# Side-chain replacements in a nanobody against a VRR-NUC domain protein

A protein surface that mixes small nonpolar side chains with charged ones poses two problems at once: a binder must come close enough to exclude water, yet provide partners for the polar groups it covers. The site examined here, on a VRR-NUC domain protein from Gemmata sp. SH-PL17, is such a surface, spanning helices, a strand and loops. All structures and outcomes below are computed from a structural model, and are plausible but untested.

Target sequence: MLTQAGVNPVLGLSEAKFQSKVTALATAEGWEWFHVYDSRLCPAGFPDLVVIRTGVLVVAELKVGRNKTTADQEKWLALFESIAGTRVFRWRPEHWFAIYAELTGKRN

Starting nanobody (VHH): QVQLVESGGALVQPGGSLRLSCAASGFTSNDYVVRWYRQAPGKEREWVAGMIVDDGYISYEDSVKGRFTISRDDARNTVYLQMNSLKPEDTAVYYCNVYDGRNYWGQGTQVTVSS

A model of the two together, with the target as the first chain:
Amino acid sequence: MLTQAGVNPVLGLSEAKFQSKVTALATAEGWEWFHVYDSRLCPAGFPDLVVIRTGVLVVAELKVGRNKTTADQEKWLALFESIAGTRVFRWRPEHWFAIYAELTGKRN
Amino acid sequence: QVQLVESGGALVQPGGSLRLSCAASGFTSNDYVVRWYRQAPGKEREWVAGMIVDDGYISYEDSVKGRFTISRDDARNTVYLQMNSLKPEDTAVYYCNVYDGRNYWGQGTQVTVSS
Repeated sequence: MLTQAGVNPVLGLSEAKFQSKVTALATAEGWEWFHVYDSRLCPAGFPDLVVIRTGVLVVAELKVGRNKTTADQEKWLALFESIAGTRVFRWRPEHWFAIYAELTGKRN
Repeated sequence: QVQLVESGGALVQPGGSLRLSCAASGFTSNDYVVRWYRQAPGKEREWVAGMIVDDGYISYEDSVKGRFTISRDDARNTVYLQMNSLKPEDTAVYYCNVYDGRNYWGQGTQVTVSS
């Protein structure tokens, strides 16, 4: 389902289901990851998803529908992006093939 | 309760083959990811292969691609790692891991590739 050629398996999913598809792929590809389940317990704007392998850090905001990144979120993303070896993304369901390429690409 | 039992580890010569098994029980759906990891003496545990059980997505670490094959027997709820063209650097304890929102680990099975 997540990898069918030419079909985007995450279009129209709720944010929670989109998130689950991203983390299932990361898990199967051997990444370690952390996802913020309740942002009310975190500093304002801290990124939704952190995905890591030895030497590679990926930090992403996950958004669906008309939701946009906040100023606080953009501030955190810029701070992370300033660190060498860190890749930062604003992922939406329509970006699925780019997400797939990022998580399945060989890094080391 | 989820239980994982690995088996199939052995001593083999370089170029040989083994099939590892991971018998999984206690799961109520196919909403889990199965992974194989290995750990050689004095080294960090490393990811080897993964499978999203629900849709059959499979991925391999580069050094084993083309030599190792992950597969599943739904009737026995068992996942296999077929290991061909074994090399001395494949020597390790191999662990089955299942992720369903929580991580479950087996006890490990020793694979030794030596002349």

Residues are numbered sequentially along each chain, without an antibody numbering scheme. Initially, the nanobody's Val33 and Ile52 cover a helical patch formed by target Ala24, Thr27 and Ala28. Its Tyr57 and Ser59 hydrogen-bond to target Glu29, while its Tyr99 lies against target Thr27 and Trp33. Each round alters the nanobody and is compared with the reference, the best design up to that point.

## Round 1: Tyr57Gln

Tyr57Gln, in CDR2, is predicted to bind far worse. The tyrosine contacts target Thr3, Leu25, Ala28, Glu29 and Tyr100, whereas the variant cannot be placed reliably. Glutamine can still donate a hydrogen bond, so the missing aromatic surface is a likely cause.

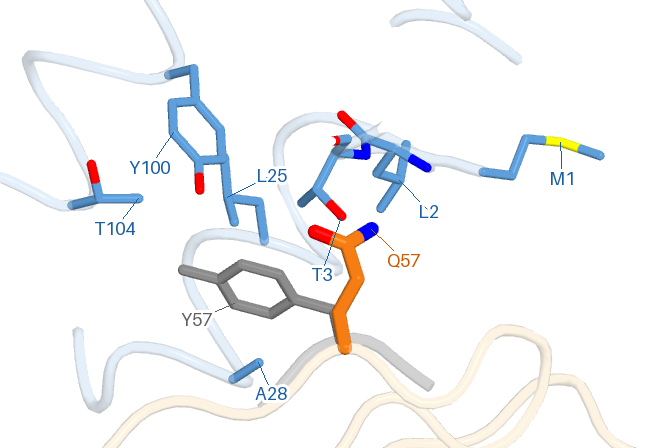
Tyr57Gln overlaid on the reference pose, with the old side chain gray, the new one orange and target residues, including Leu25 and Tyr100, blue. Dashes in these pictures mark polar contacts in a single prediction; some don't hold up in repeat predictions, and the text doesn't count them.

## Round 2: Gly50Ile and Tyr57Phe

With Gly50Ile and Tyr57Phe, both in CDR2, the modelled interface deteriorates sharply. No dependable pose emerges. Isoleucine adds bulk where glycine grazes target Ala28, and phenylalanine lacks the hydroxyl suited to bonding with target Glu29; either could be responsible.

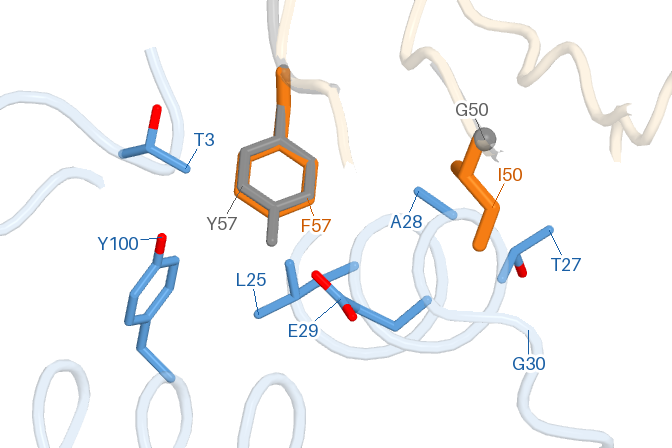
Gly50Ile and Tyr57Phe overlaid on the reference pose, near target Ala28, Glu29 and Tyr100.

## Round 3: Gly50Phe

Gly50Phe alone is predicted to be strongly deleterious. The model again finds no convincing arrangement. Glycine's slight contact with target Ala28 might suggest a gap to fill, but more probably marks an approach too close to admit a ring.

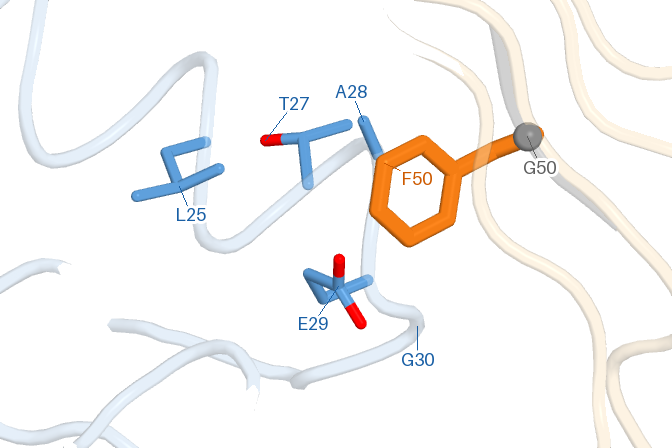
Gly50Phe overlaid on the reference pose, beside target Thr27, Ala28 and Glu29.

## Round 4: Ile52Leu and Ser59Arg

The CDR2 pair Ile52Leu and Ser59Arg ranks far worse. In the reference, Ile52 rests on target Ala24 and Ala28, and Ser59 bonds to target Glu29; the variant's placement is uncertain. Leucine branches differently, and arginine may be too long despite its complementary charge, but their effects cannot be separated.

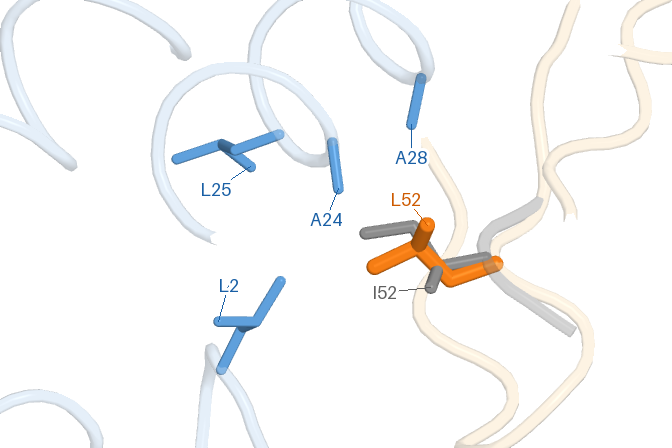
Ile52Leu overlaid on the reference pose, with target Ala24, Leu25 and Ala28.

## Round 5: Tyr57Trp

Tyr57Trp is predicted to diminish binding. Tryptophan retains contact with target Leu25 and Tyr100 and a hydrogen bond to Glu29, but loses the packing against Thr3, Ala28 and Glu29. The nanobody's framework Trp47 gains a hydrogen bond to the target Ala28 backbone. The larger ring apparently fits less completely, even with a donor preserved.

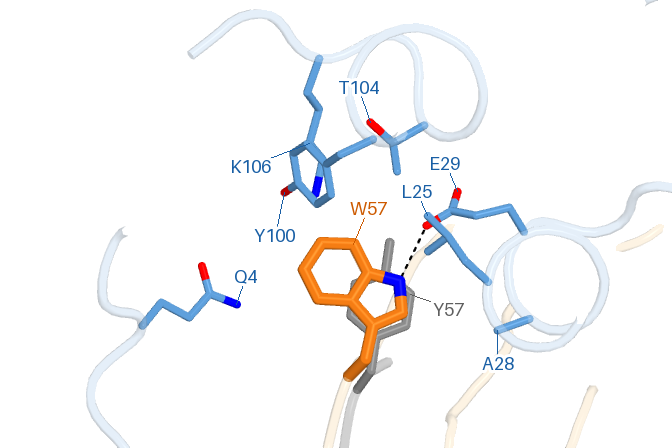
Tyr57Trp among target Leu25, Ala28, Glu29 and Tyr100.

## Round 6: Gly50Glu and Ile52Thr

Together, Gly50Glu and Ile52Thr are predicted to bind much worse. The complex has no trustworthy geometry. Glutamate brings bulk and negative charge toward target Ala28 and the acidic Glu29, while threonine offers less nonpolar cover for target Ala24 and Ala28. Both are plausible liabilities.

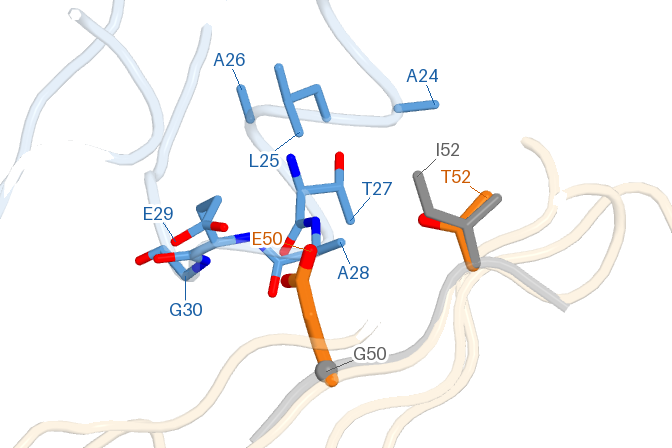
Gly50Glu and Ile52Thr overlaid on the reference pose, near target Ala24, Ala28 and Glu29.

## Round 7: Tyr57Lys

Tyr57Lys ranks far below the reference. Although lysine could in principle pair with target Glu29, the model settles on no reliable pose. A flexible, charged chain seems a poor substitute for a flat ring against target Leu25 and Tyr100.

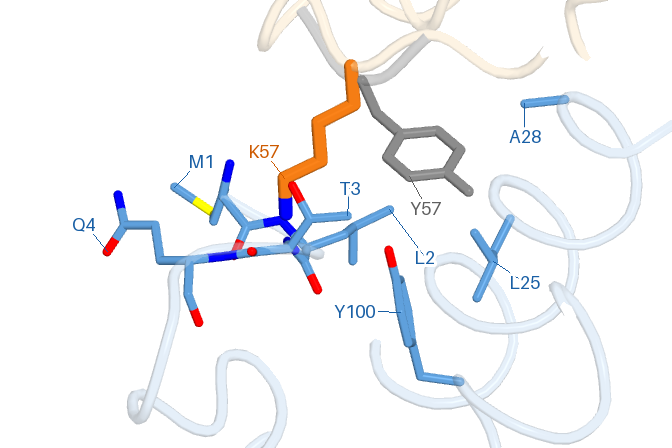
Tyr57Lys overlaid on the reference pose, with target Thr3, Leu25 and Tyr100.

## Round 8: Asp54Ile and Asp55Glu

With Asp54Ile and Asp55Glu in CDR2, the modelled interface improves, and this variant becomes the reference. Asp55 contacts only target Met1; glutamate, one methylene longer, also reaches Leu2 and forms a salt bridge with Lys21. Position 54 has no persistent target contact before or after. The new ion pair is an attractive explanation, although an indirect contribution from Ile54 cannot be excluded.

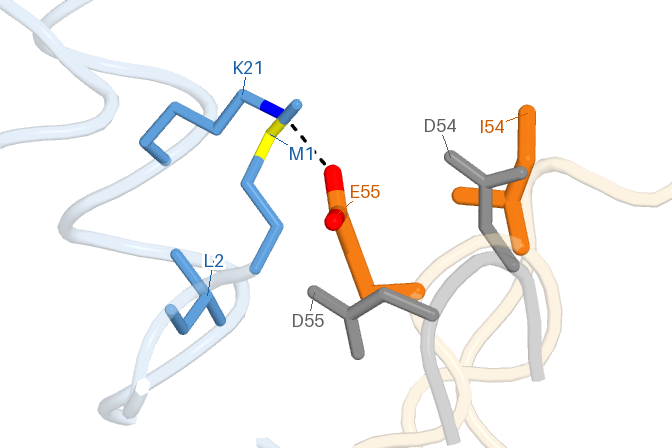
Asp54Ile and Asp55Glu with target Met1, Leu2 and Lys21.

## Round 9: Met51Ala, Ile58Thr and Tyr99Phe

Met51Ala and Ile58Thr in CDR2, with Tyr99Phe in CDR3, are predicted to be beneficial, and all three are carried forward. Ala51 now brushes target Ala28, position 58 still makes no lasting contact, and Phe99 keeps the tyrosine's contacts with target Thr27 and Trp33. The nanobody's unchanged Arg35, in CDR1, gains a salt bridge to target Glu32. A small shift in seating may be involved, but no single replacement can be credited.

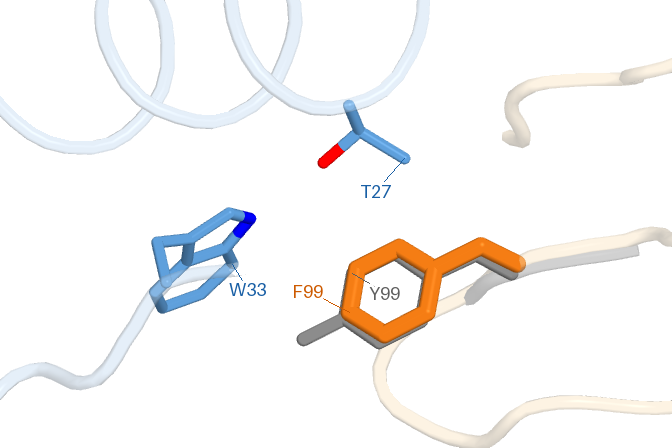
Tyr99Phe beside target Thr27 and Trp33.

## Round 10: Phe99Arg

Phe99Arg is predicted to boost binding and gives the new reference. Arginine preserves the contacts with target Thr27 and Trp33, adding a salt bridge to Glu32 and a hydrogen bond to the Trp33 backbone. Its long stem can supply nonpolar contact while its guanidinium group engages the strand.

Elsewhere, nanobody Arg35 gains a hydrogen bond to the target Trp31 backbone, and framework Tyr37 gains one to target Glu32. This polar network appears to outweigh a lost contact between nanobody Trp47 and target Ala28.

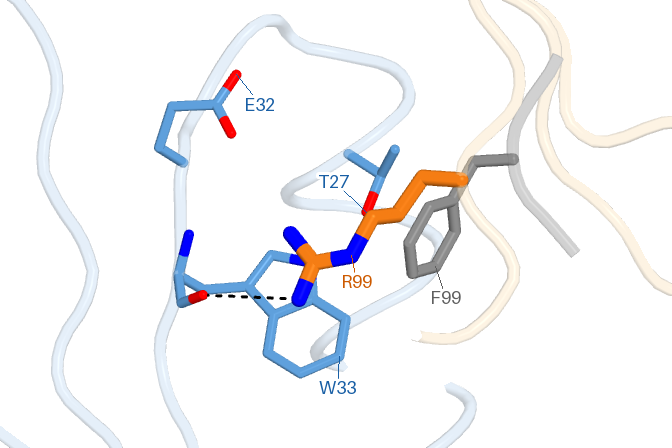
Phe99Arg with target Thr27, Glu32 and Trp33.

## Round 11: Gly50Trp and Glu55Ile

Gly50Trp with Glu55Ile is predicted to be highly deleterious. The model cannot dock the variant with confidence. Isoleucine cannot sustain the salt bridge to target Lys21, and tryptophan probably crowds target Ala28, as suspected for phenylalanine in round 3.

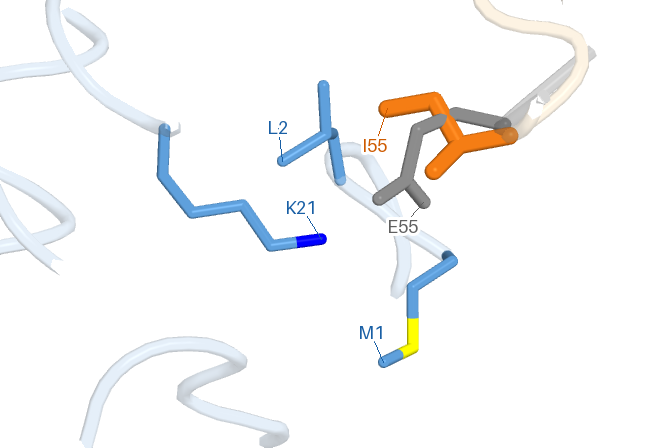
Glu55Ile overlaid on the reference pose, near target Met1, Leu2 and Lys21.

## Round 12: Gly50Asn, Tyr57Glu and Arg99Tyr

Combining Gly50Asn, Tyr57Glu and Arg99Tyr causes the modelled interface to deteriorate severely. No credible pose remains. Asparagine adds volume near target Ala28, glutamate substitutes an acid for the ring beside target Glu29, and tyrosine cannot form a salt bridge with target Glu32. Their individual costs are unknown.

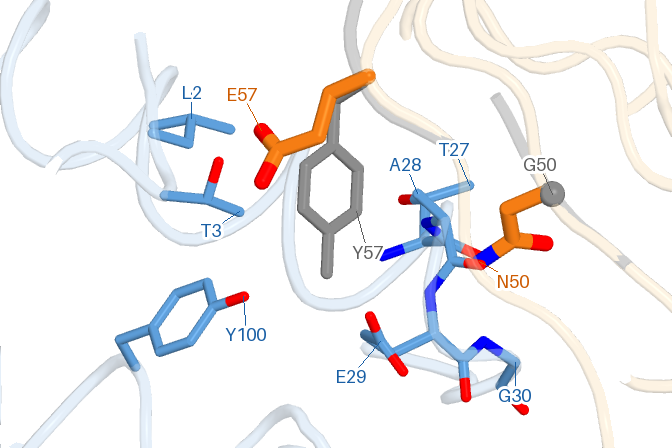
Gly50Asn and Tyr57Glu overlaid on the reference pose, near target Ala28, Glu29 and Tyr100.

## Round 13: Tyr57Gly

Tyr57Gly is predicted to bind far worse. The reference tyrosine, which by now also touches target Leu2, links the target's N-terminus with Leu25, Ala28, Glu29 and Tyr100. Without it the pose is unresolved, suggesting that the polar network around target Glu32 cannot hold the complex alone.

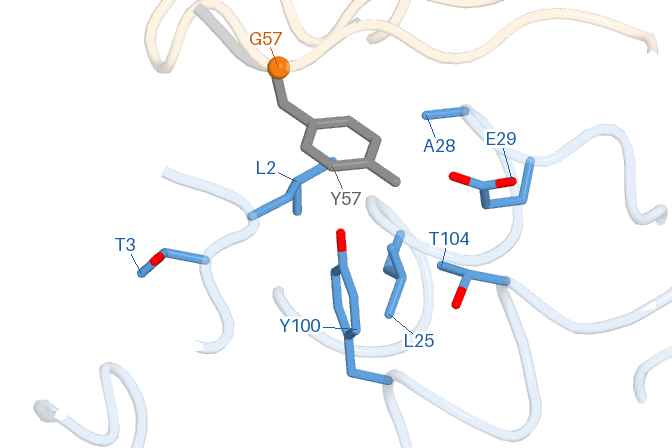
Tyr57Gly overlaid on the reference pose, with target Leu2, Leu25, Glu29 and Tyr100.

## Round 14: Tyr57Phe and Arg99Tyr

Tyr57Phe with Arg99Tyr ranks much worse. Phe57 keeps most of the ring's contacts, exchanging target Leu2 for Thr104, but loses the hydrogen bond to Glu29. Tyr99 lies against target Thr27 and Trp33 without arginine's polar bonds. Nanobody Arg35 and Tyr37 also release target Glu32, and Arg35 its bond to the Trp31 backbone, while nanobody Trp47 gains contact with target Arg107. Since packing largely survives, the polar losses probably explain the decline.

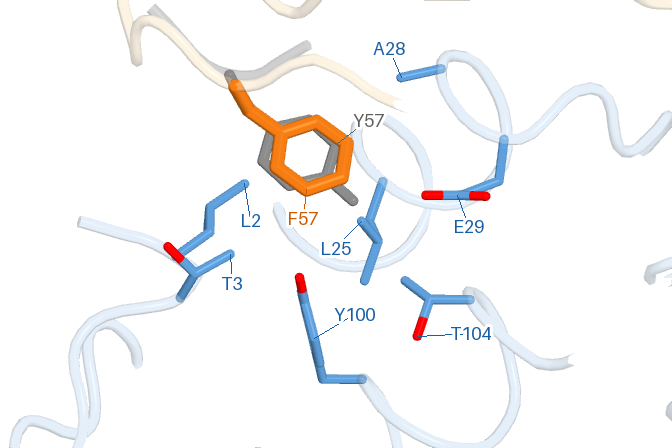
Tyr57Phe among target Leu25, Glu29, Tyr100 and Thr104.

## Round 15: Arg35Val, Ala51Val and Tyr57Trp

Arg35Val, Ala51Val and Tyr57Trp together are predicted to diminish binding greatly. Val35 still touches target Thr27 but forfeits the Glu32 salt bridge and the hydrogen bonds to the Thr27 and Trp31 backbones. Val51, like alanine, only skims target Ala28. Trp57 contacts just Leu25 and Tyr100 on the target, with no bond to Glu29.

Nanobody Tyr37 and Arg99 lose their hydrogen bonds to target Glu32 and Trp33, respectively. New contacts from nanobody Trp47 to target Ala28 and Arg107 evidently do not compensate.

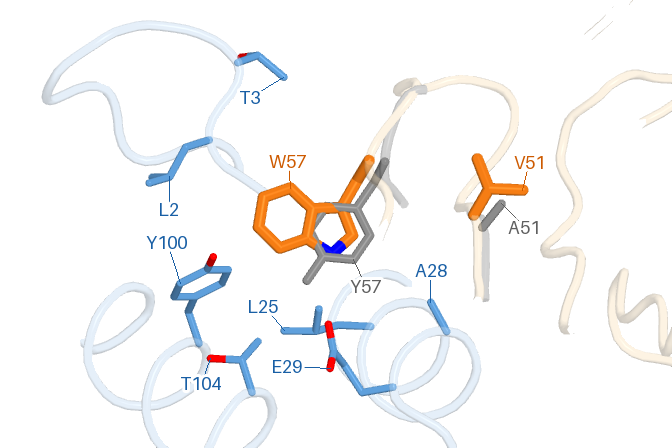
Ala51Val and Tyr57Trp with target Leu25, Ala28, Glu29 and Tyr100.

## Round 16: Tyr57Met

Tyr57Met is predicted to bind worse. Methionine touches only target Thr3 and Glu29 and makes no hydrogen bond, and nanobody Arg35 loses its bond to the target Thr27 backbone. A nonpolar chain seems able to preserve a pose here without reproducing the ring's broad coverage.

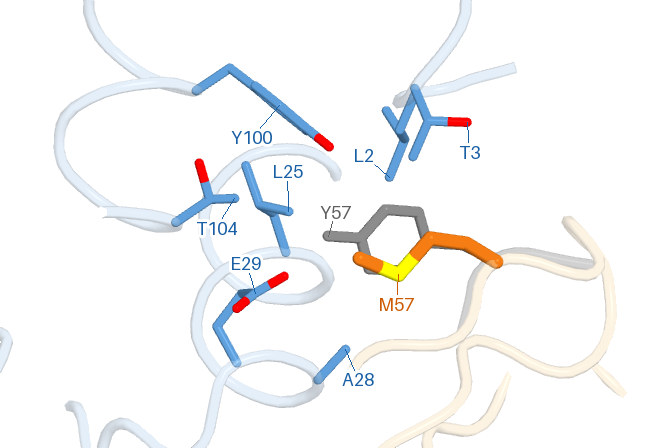
Tyr57Met near target Thr3, Leu25, Glu29 and Tyr100.

## Round 17: Val33Ser and Arg99Ser

Under Val33Ser, in CDR1, and Arg99Ser, the modelled interface deteriorates drastically. The variant has no well-defined placement. Serine offers less nonpolar surface than valine to target Ala24, Thr27 and Ala28, and lacks arginine's reach and charge toward target Glu32. Either loss may matter.

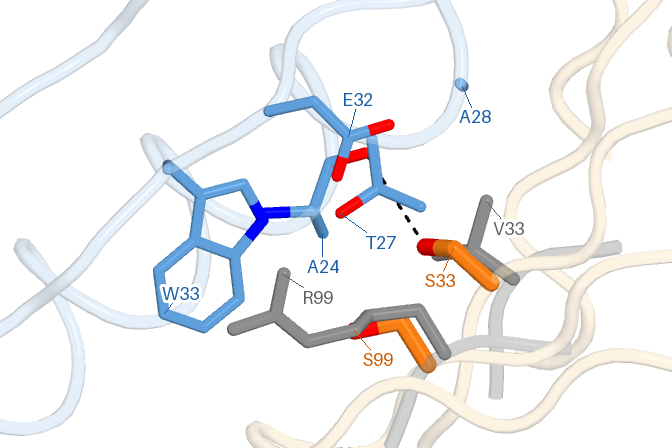
Val33Ser and Arg99Ser overlaid on the reference pose, with target Ala24, Thr27, Glu32 and Trp33.

## Round 18: Ile52Glu and Arg99Pro

Ile52Glu with Arg99Pro ranks far worse. The nanobody adopts a different pose, in which Glu52 contacts target Lys68, hydrogen-bonds to Thr69 and forms a salt bridge with Arg90, while Pro99 makes a backbone hydrogen bond with the same target arginine. A charge over the alanine patch and the loss of Arg99 plausibly disfavor the original site; new bonds elsewhere need not imply a better design.

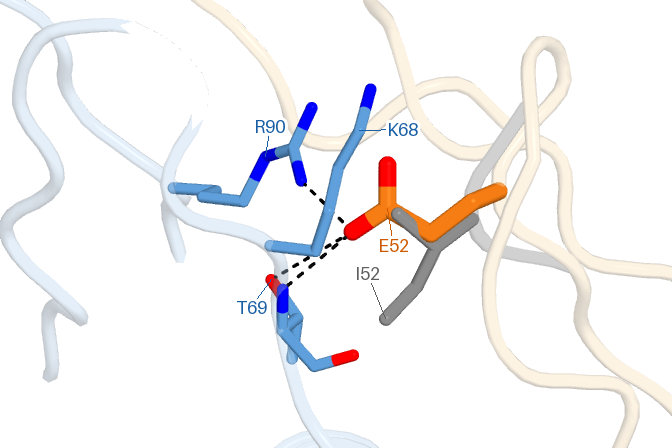
Ile52Glu with target Lys68, Thr69 and Arg90, the earlier binder overlaid on the new pose.

## The resulting design

The best design is that of round 10, carrying Met51Ala, Asp54Ile, Asp55Glu, Ile58Thr and Tyr99Arg. It is predicted to bind far better than the starting nanobody, and its interface is modelled with confidence.

Final sequence: QVQLVESGGALVQPGGSLRLSCAASGFTSNDYVVRWYRQAPGKEREWVAGAIVIEGYTSYEDSVKGRFTISRDDARNTVYLQMNSLKPEDTAVYYCNVRDGRNYWGQGTQVTVSS

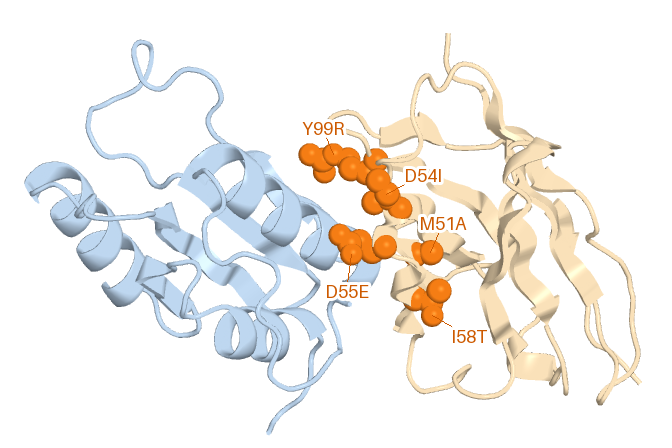
The whole final complex, with the target pale blue, the nanobody pale orange and side chains that differ from the start as orange spheres.

## What the target asks of a binder

The predictions favor a close nonpolar fit over the target's Ala24, Thr27 and Ala28, supplied by nanobody Val33 and Ile52, with glycine at position 50. Position 57 calls for tyrosine, whose ring spans target Leu25 and Tyr100 while its hydroxyl can join nanobody Ser59 in bonding to target Glu29. Framework Trp47 adds contact with target Glu29 and Gly30.

Around this core, the model favors complementary polar groups: Arg99, Arg35 and Tyr37 for target Glu32 and the neighboring backbone, and Glu55 for target Lys21. Arg99 is the only retained replacement whose benefit is isolated.

The predictions argue against bulk at position 50 and against every tested substitute for Tyr57. They also disfavor polar residues at nanobody positions 33 and 52 and removal of the charges at 35 and 55, although that evidence comes only from combined replacements.